# Mutations in a minibinder against Carrier domain-containing protein

The binder covered a surface of Carrier domain-containing protein made mostly of loops: a proline-rich, acidic stretch near the N-terminus and a segment presenting methionine, serine, leucine and threonine. All structures were computed, and every statement about binding is a prediction drawn from the modeled interface, not a measurement.

Target sequence: METRVHLPDSEPPATIREVVAALKKQKLIAKHDKQSWGDWINLDGLQTVISIESMSGLTTSATIEQAEGEDDTFSSIIAAFRKLGWSGEDEDGSYAL

Starting 84-residue minibinder: SPAANAPPNPDVDFDEEEFNVDNFETEEELEEGYDYFYTAADVYQAALAEAKAAGDEEEIKRLRKNLRKIVDNAPHFLKKLQAL

Predicted starting complex, target first:
Amino acid sequence: METRVHLPDSEPPATIREVVAALKKQKLIAKHDKQSWGDWINLDGLQTVISIESMSGLTTSATIEQAEGEDDTFSSIIAAFRKLGWSGEDEDGSYAL
Amino acid sequence: SPAANAPPNPDVDFDEEEFNVDNFETEEELEEGYDYFYTAADVYQAALAEAKAAGDEEEIKRLRKNLRKIVDNAPHFLKKLQAL
């Protein structure tokens, strides 16, 4: 399952470092994995991954690729993005996390 | 694009219309534009750090808005490059 999250348009960009730190505060073992085809945050010991759209370490948009059976992990990830002031996004628009 | 050859100047607001992805068509143009975004992000971030150290709140607001424009528009270039 994919869940899109973003910063509301009025907010300045976050750093990937800030996102990783927020995930760590939710007890996730998060590590930024920069690849030539994209930026990812991997969660050690878990199948759920986070794909990041970024420029020079700054980001306003990410996708949570939730693995089956990892609902507690997903809830922890959502709590991290909520604390950062991010919102969910779907075809109907933006919604509070 | 010849307009994209000027180095980023953080004292001037980022021109979102000049860097609209619709103005860039060739692989070379898109690559140069994307490289400009990368340089601009670094330059505006350095200026933001200086503005924060100086406590210049109006400059901080201005630079954050420009960084948002850079970060929001750069992925359009990458997506268009991937579609060629």

Initially, binder helix 1 lay against target Met55, Ser56 and Leu58, while helix 2 extended from the target's Leu7–Pro13 loop past Thr60 to Glu53. Each candidate was made from, and compared with, the current lead.

## Y38R+A41I+R68V

The Y38R+A41I+R68V variant's predicted affinity sank far below that of the starting design. No reliable complex emerged. Binder Arg68 had hydrogen-bonded to the backbone of target Leu7, Pro8 and Glu11 and formed a salt bridge with Asp9, which a valine side chain cannot do. That loss plausibly contributed, although the other mutations, both beside target Met55, could share responsibility.

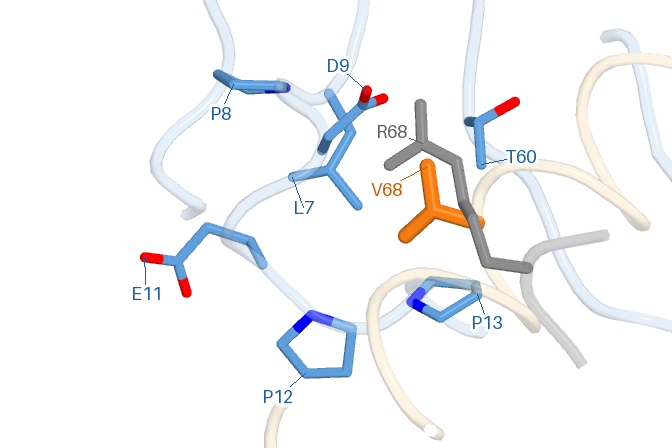
R68V is shown with the old side chain gray, the new one orange and target residues, including Leu7, Pro8, Asp9 and Glu11, blue. Throughout, dashed lines are the polar contacts of just the one model drawn; the discussion ignores those that don't recur across predictions.

## Y38H

What Y38H did was boost predicted binding. Binder His38 rested against target Met55, as tyrosine had, and binder Arg68 gained contact with target Leu7. The smaller ring may have let the helices settle more favorably. This candidate became the current lead.

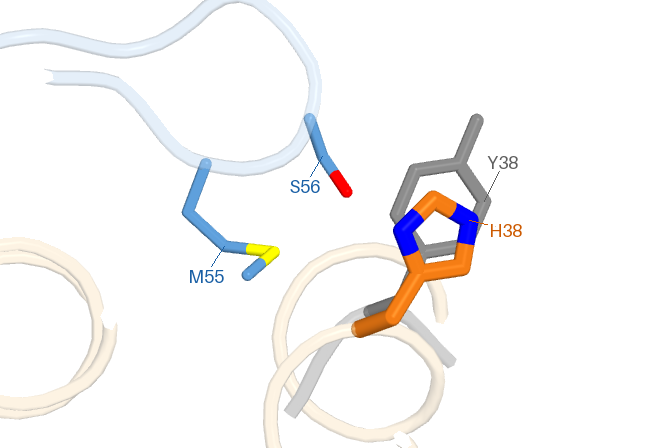
Y38H is shown beside target Met55 and Ser56.

## Q45E+R64K+V71A

With Q45E+R64K+V71A, modeled binding came out weaker than for the current lead. Binder Val71 had touched target Pro13, Leu58, Thr59 and Thr60, whereas alanine reached only Leu58. Binder Glu45 lost glutamine's hydrogen bond to the target Ser56 backbone, and binder Asp42 also let go of Ser56. Binder Lys64 stayed against target Pro12. Thinner packing and lost hydrogen bonds were both plausible causes.

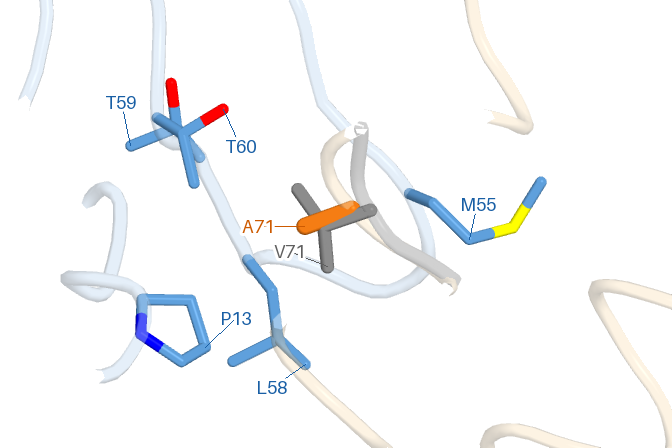
V71A is shown among target Pro13, Met55, Leu58, Thr59 and Thr60.

## F37L+R64N+K79R

As a result of F37L+R64N+K79R, predicted affinity was gained. Each position kept its role: binder Leu37 grazed target Met55, Asn64 met target Pro12, and Arg79 preserved the salt bridge to target Glu53. Elsewhere, binder His38 gained a hydrogen bond to target Ser56, while binder Ala41 eased away from Met55. The new bond may have helped, but no single mutation could be credited. All three were carried forward.

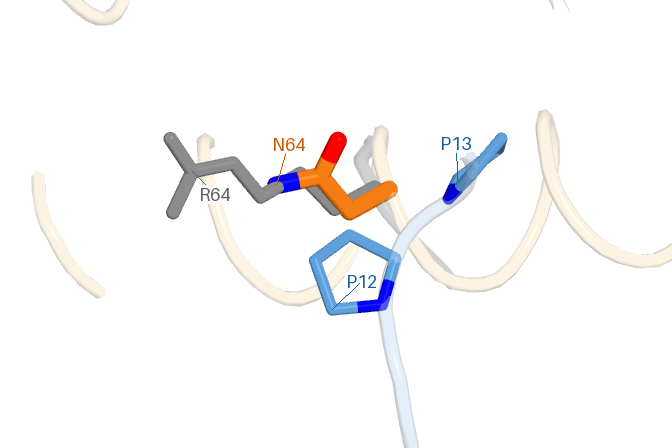
R64N is shown beside target Pro12 and Pro13.

## A4V+Q45L+L78M

For A4V+Q45L+L78M, the binding prediction was essentially unchanged. Binder Leu45 retained contact with target Leu58 but could not hydrogen-bond to the Ser56 backbone. Binder Met78 lost a glancing contact with target Trp37, and Val4 lay in a binder loop outside the interface. Binder His38 and Leu67 also released target Ser56 and Pro13, respectively. Why these losses cost so little was unclear, and the current lead was retained.

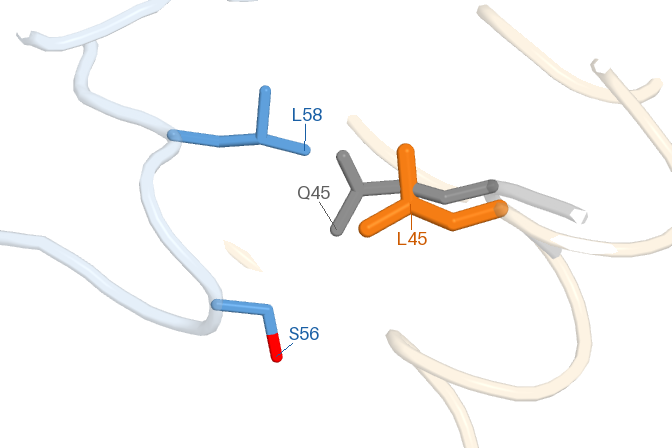
Q45L is shown with target Ser56 and Leu58.

## I70P+L78F+Q82E

The I70P+L78F+Q82E variant's computed affinity fell below that of the current lead. Binder Phe78 settled against target Trp37, but Glu82 lost glutamine's hydrogen bond to that residue's backbone. Binder Gln45 lost its bond to target Ser56, and binder Asp72 approached the like-charged target Asp9. Proline may also have distorted helix 2. Added contacts with target Met55 apparently did not compensate.

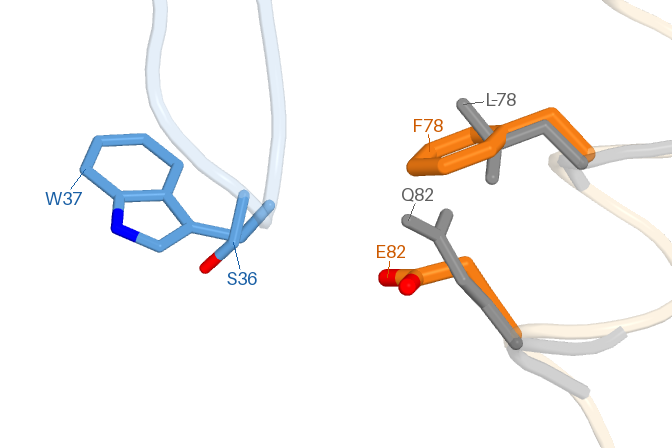
L78F+Q82E is shown beside target Ser36 and Trp37.

## K61E

In effect, K61E left predicted binding as it was. Neither lysine nor glutamate at this helix 2 position engaged the target consistently, which probably explained the tolerance of a charge reversal. The mutation was not kept.

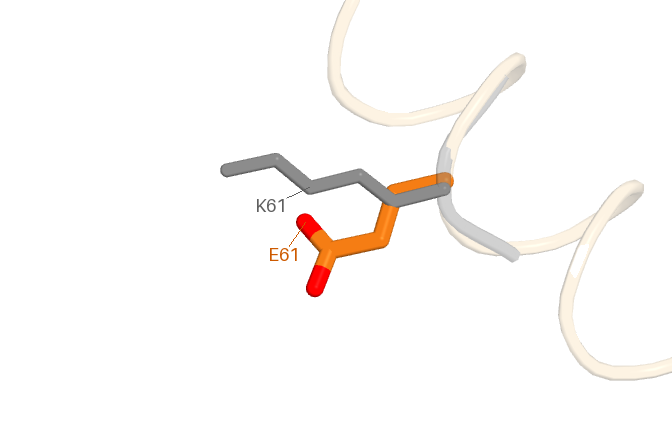
K61E is shown with no target residue near enough to draw.

## D72T

With D72T, modeled binding came out weaker than for the current lead. Binder Asp72 had hydrogen-bonded to target Thr60, which threonine only brushed. Binder Leu67 and Val71 both lost contact with target Pro13, although binder Arg68 gained a bond to the target Asp9 backbone. The carboxylate, a good acceptor for a hydroxyl, may have helped hold helix 2 in register.

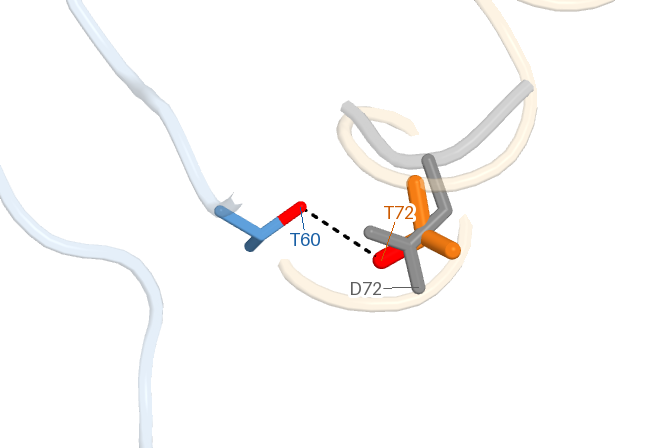
D72T is shown next to target Thr60.

## I70Y

As a result of I70Y, much predicted affinity was lost. Both isoleucine and tyrosine merely skirted target Met55, and binder Val71 lost contact with target Thr59. These small differences did not explain so large a drop, though the bulky ring may have disturbed the binder's own packing.

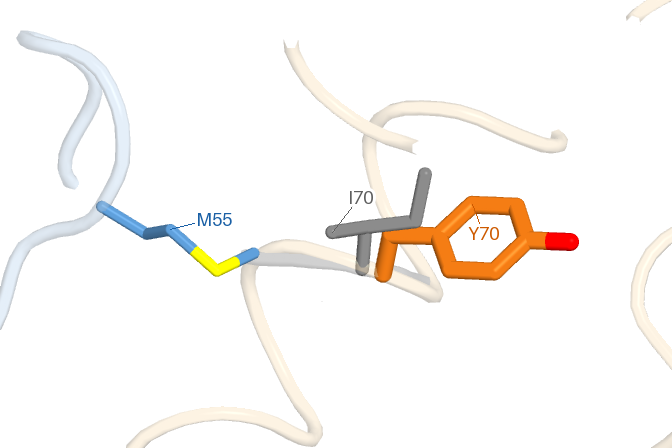
I70Y is shown near target Met55.

## H38E+Q45K+V71R

For H38E+Q45K+V71R, the prediction was greatly weakened binding. The binder could not be placed with confidence. In the current lead, binder His38 and Gln45 had hydrogen-bonded to target Ser56, and Val71 had nestled among target Pro13, Leu58 and Thr59. A long, charged arginine probably suited that largely nonpolar patch poorly, but its effect was not isolated.

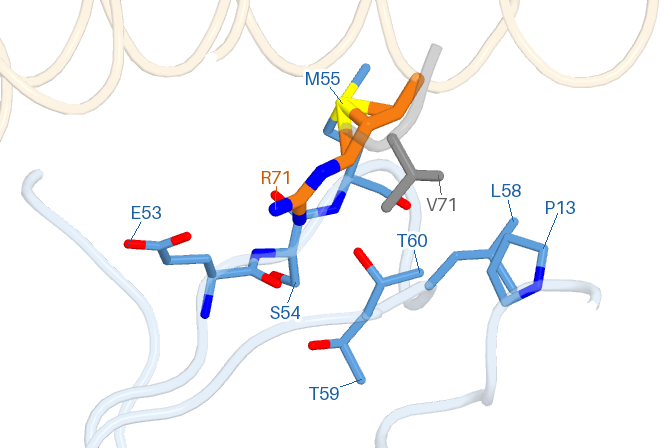
V71R is shown among target residues including Pro13, Leu58, Thr59 and Thr60.

## L37K+N64Y+A74T

The L37K+N64Y+A74T variant's expected affinity dropped far below that of the current lead. Its bound arrangement was uncertain. Binder Leu37 and Ala74 had bordered target Met55, where a charge or a larger polar group might be unwelcome. Tyrosine in place of binder Asn64 might also have crowded target Pro12.

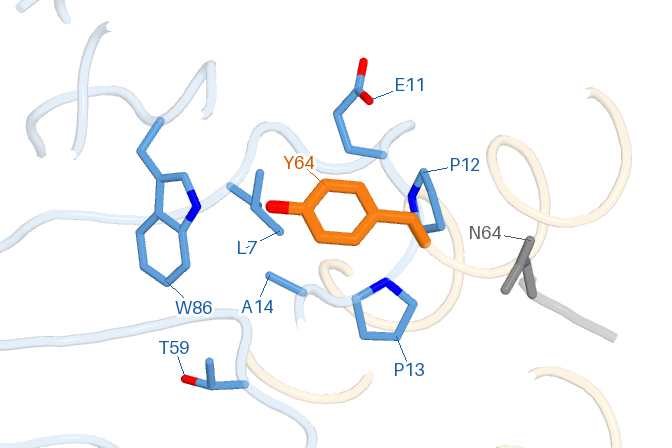
N64Y is shown laid onto the earlier design's pose, near target residues including Glu11, Pro12 and Pro13.

## R68H

What R68H did was reduce predicted binding. Binder His68 still touched target Leu7, Asp9 and Thr60 and bonded to the Glu11 backbone. It lacked the Asp9 salt bridge, the backbone bonds to Leu7 and Pro8, and the Pro13 contact. This isolated mutation suggested that arginine's reach, charge and hydrogen-bond donors suited the target's acidic loop.

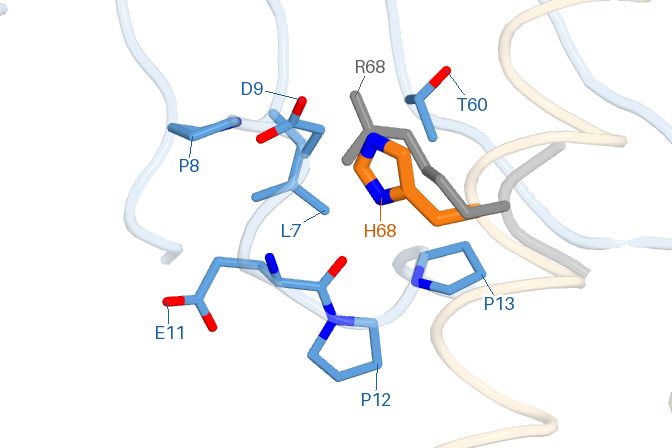
R68H is shown with target residues including Leu7, Pro8, Asp9 and Glu11.

## L67H+R68E+D72I

With L67H+R68E+D72I, computed binding came out far weaker than for the current lead. No dependable pose was obtained. Binder Glu68 would have faced the like-charged target Asp9, Ile72 could not replace aspartate's bond to target Thr60, and His67 put a polar ring where leucine had covered target Pro13 and Leu58. Any of these could have contributed.

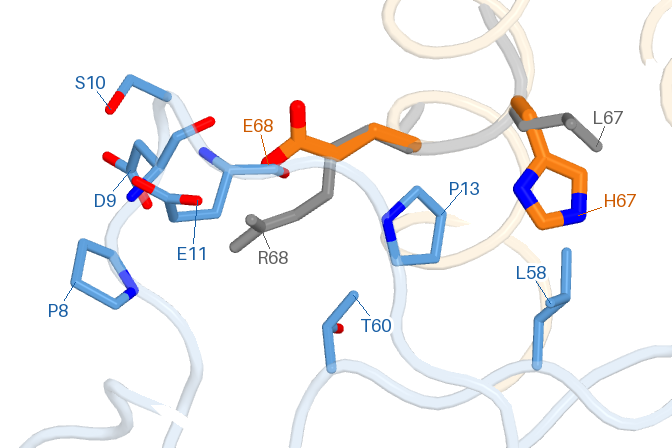
L67H+R68E is shown laid onto the earlier design's pose, near target residues including Asp9, Pro13 and Leu58.

## A41I+D42L+N64S

As a result of A41I+D42L+N64S, modeled affinity fell sharply. The new contacts could not be established. Leucine removed the binder Asp42 carboxylate that had bonded to target Ser56, and binder Ile41 may have been too bulky beside target Met55 and Ser56. A41I had also appeared in an earlier steep decline, but never alone. The effect of binder Ser64, near target Pro12, remained unknown.

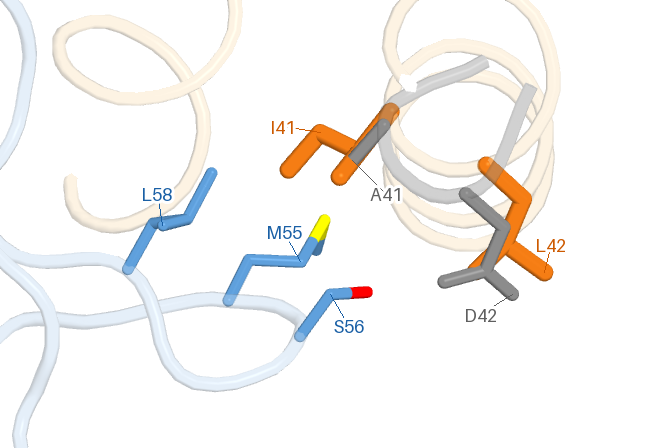
A41I+D42L is shown with target Met55, Ser56 and Leu58.

## N20D

For N20D, predicted binding was about unchanged. This binder loop position made no lasting target contact as either residue, so the added charge probably had little to act on. The current lead was retained.

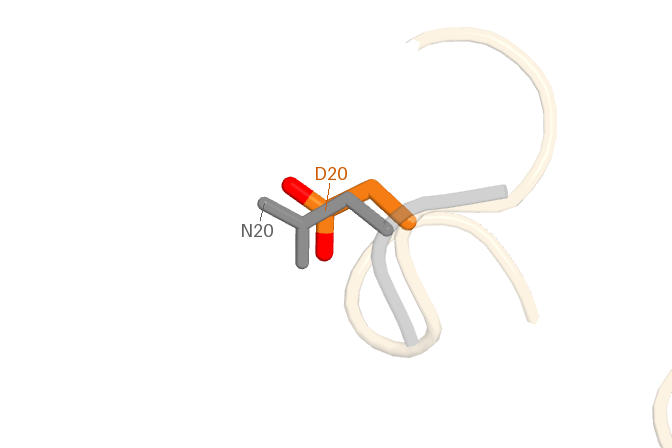
N20D is shown with no target residue in drawing range.

## A4V+N73T+H76Q

The A4V+N73T+H76Q variant's predicted affinity rose above that of the current lead. None of these binder positions steadily touched the target before or after, although binder Ala41 regained contact with target Met55. The contacts offered little explanation, and an indirect effect on helix 2 was only a possibility. All three mutations were carried forward.

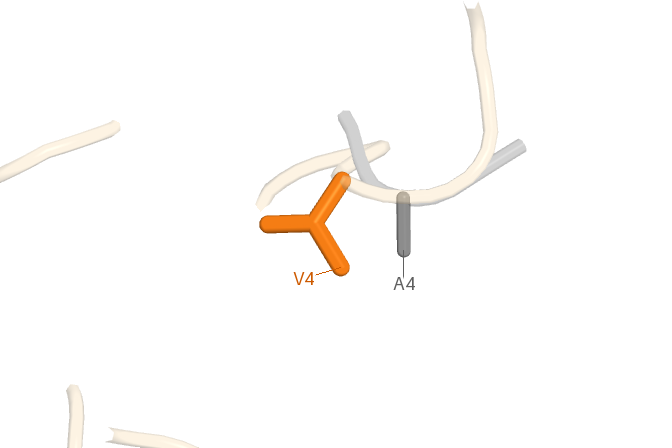
A4V is shown with no target residue close enough to appear.

## L37F+Q45L+L78M

What L37F+Q45L+L78M did was reduce modeled binding. Binder Leu45 kept contact with target Leu58 but forfeited the Ser56 backbone bond, and binder Met78 remained off the interface. Binder Phe37, like leucine, only grazed target Met55, from which binder Ala41 withdrew. Because Q45L+L78M had been tolerated earlier, phenylalanine was a plausible cause, though the backgrounds differed. The candidate was set aside.

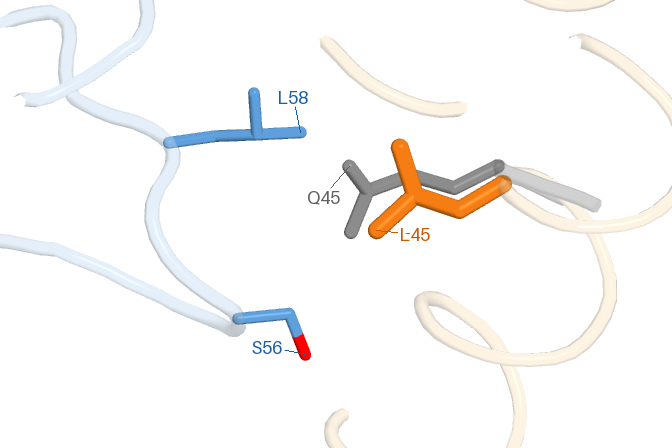
Q45L is shown against target Ser56 and Leu58.

## A4V+F37L+Y38H+R64N+N73T+H76Q+K79R

The best design overall was the candidate that added A4V+N73T+H76Q to Y38H and F37L+R64N+K79R. Its predicted binding was far better than the starting design's, and its interface was modeled with confidence.

Final sequence: SPAVNAPPNPDVDFDEEEFNVDNFETEEELEEGYDYLHTAADVYQAALAEAKAAGDEEEIKRLNKNLRKIVDTAPQFLRKLQAL

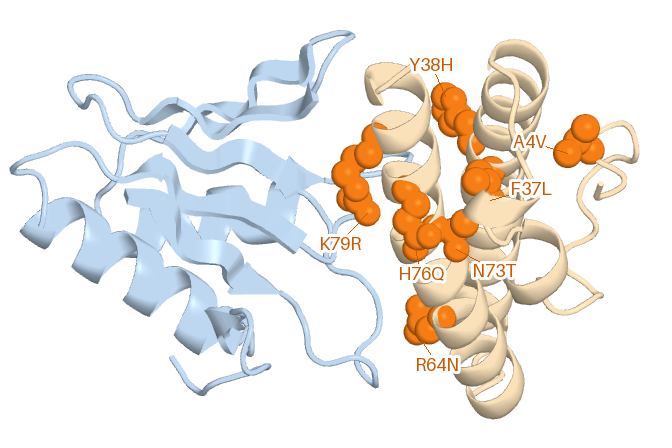
The final complex is shown with the target pale blue, the binder pale orange and side chains that differ from the start as orange spheres.

On binder helix 2, the predictions favored arginine at 68, to engage target Asp9 and the surrounding backbone, and aspartate at 72, to bond with target Thr60. Single mutations supported both. Less directly, they favored nonpolar Leu67 and Val71 over target Pro13 and Leu58, and a small Ala74 beside target Met55. A positive residue at binder position 79 paired with target Glu53, and binder Gln82 bonded to the target Trp37 backbone.

On binder helix 1, the predictions favored histidine over tyrosine at 38, joining Tyr34 and a small Ala41 around target Met55. Polar binder residues Asp42 and Gln45 bonded to target Ser56, although leucine at 45 was tolerated in one combination.

The predictions disfavored replacing binder Arg68 or Asp72, or placing tyrosine at 70. Combined mutations also argued against proline in helix 2, alanine or arginine at 71, and added bulk or charge on the binder face covering target Met55.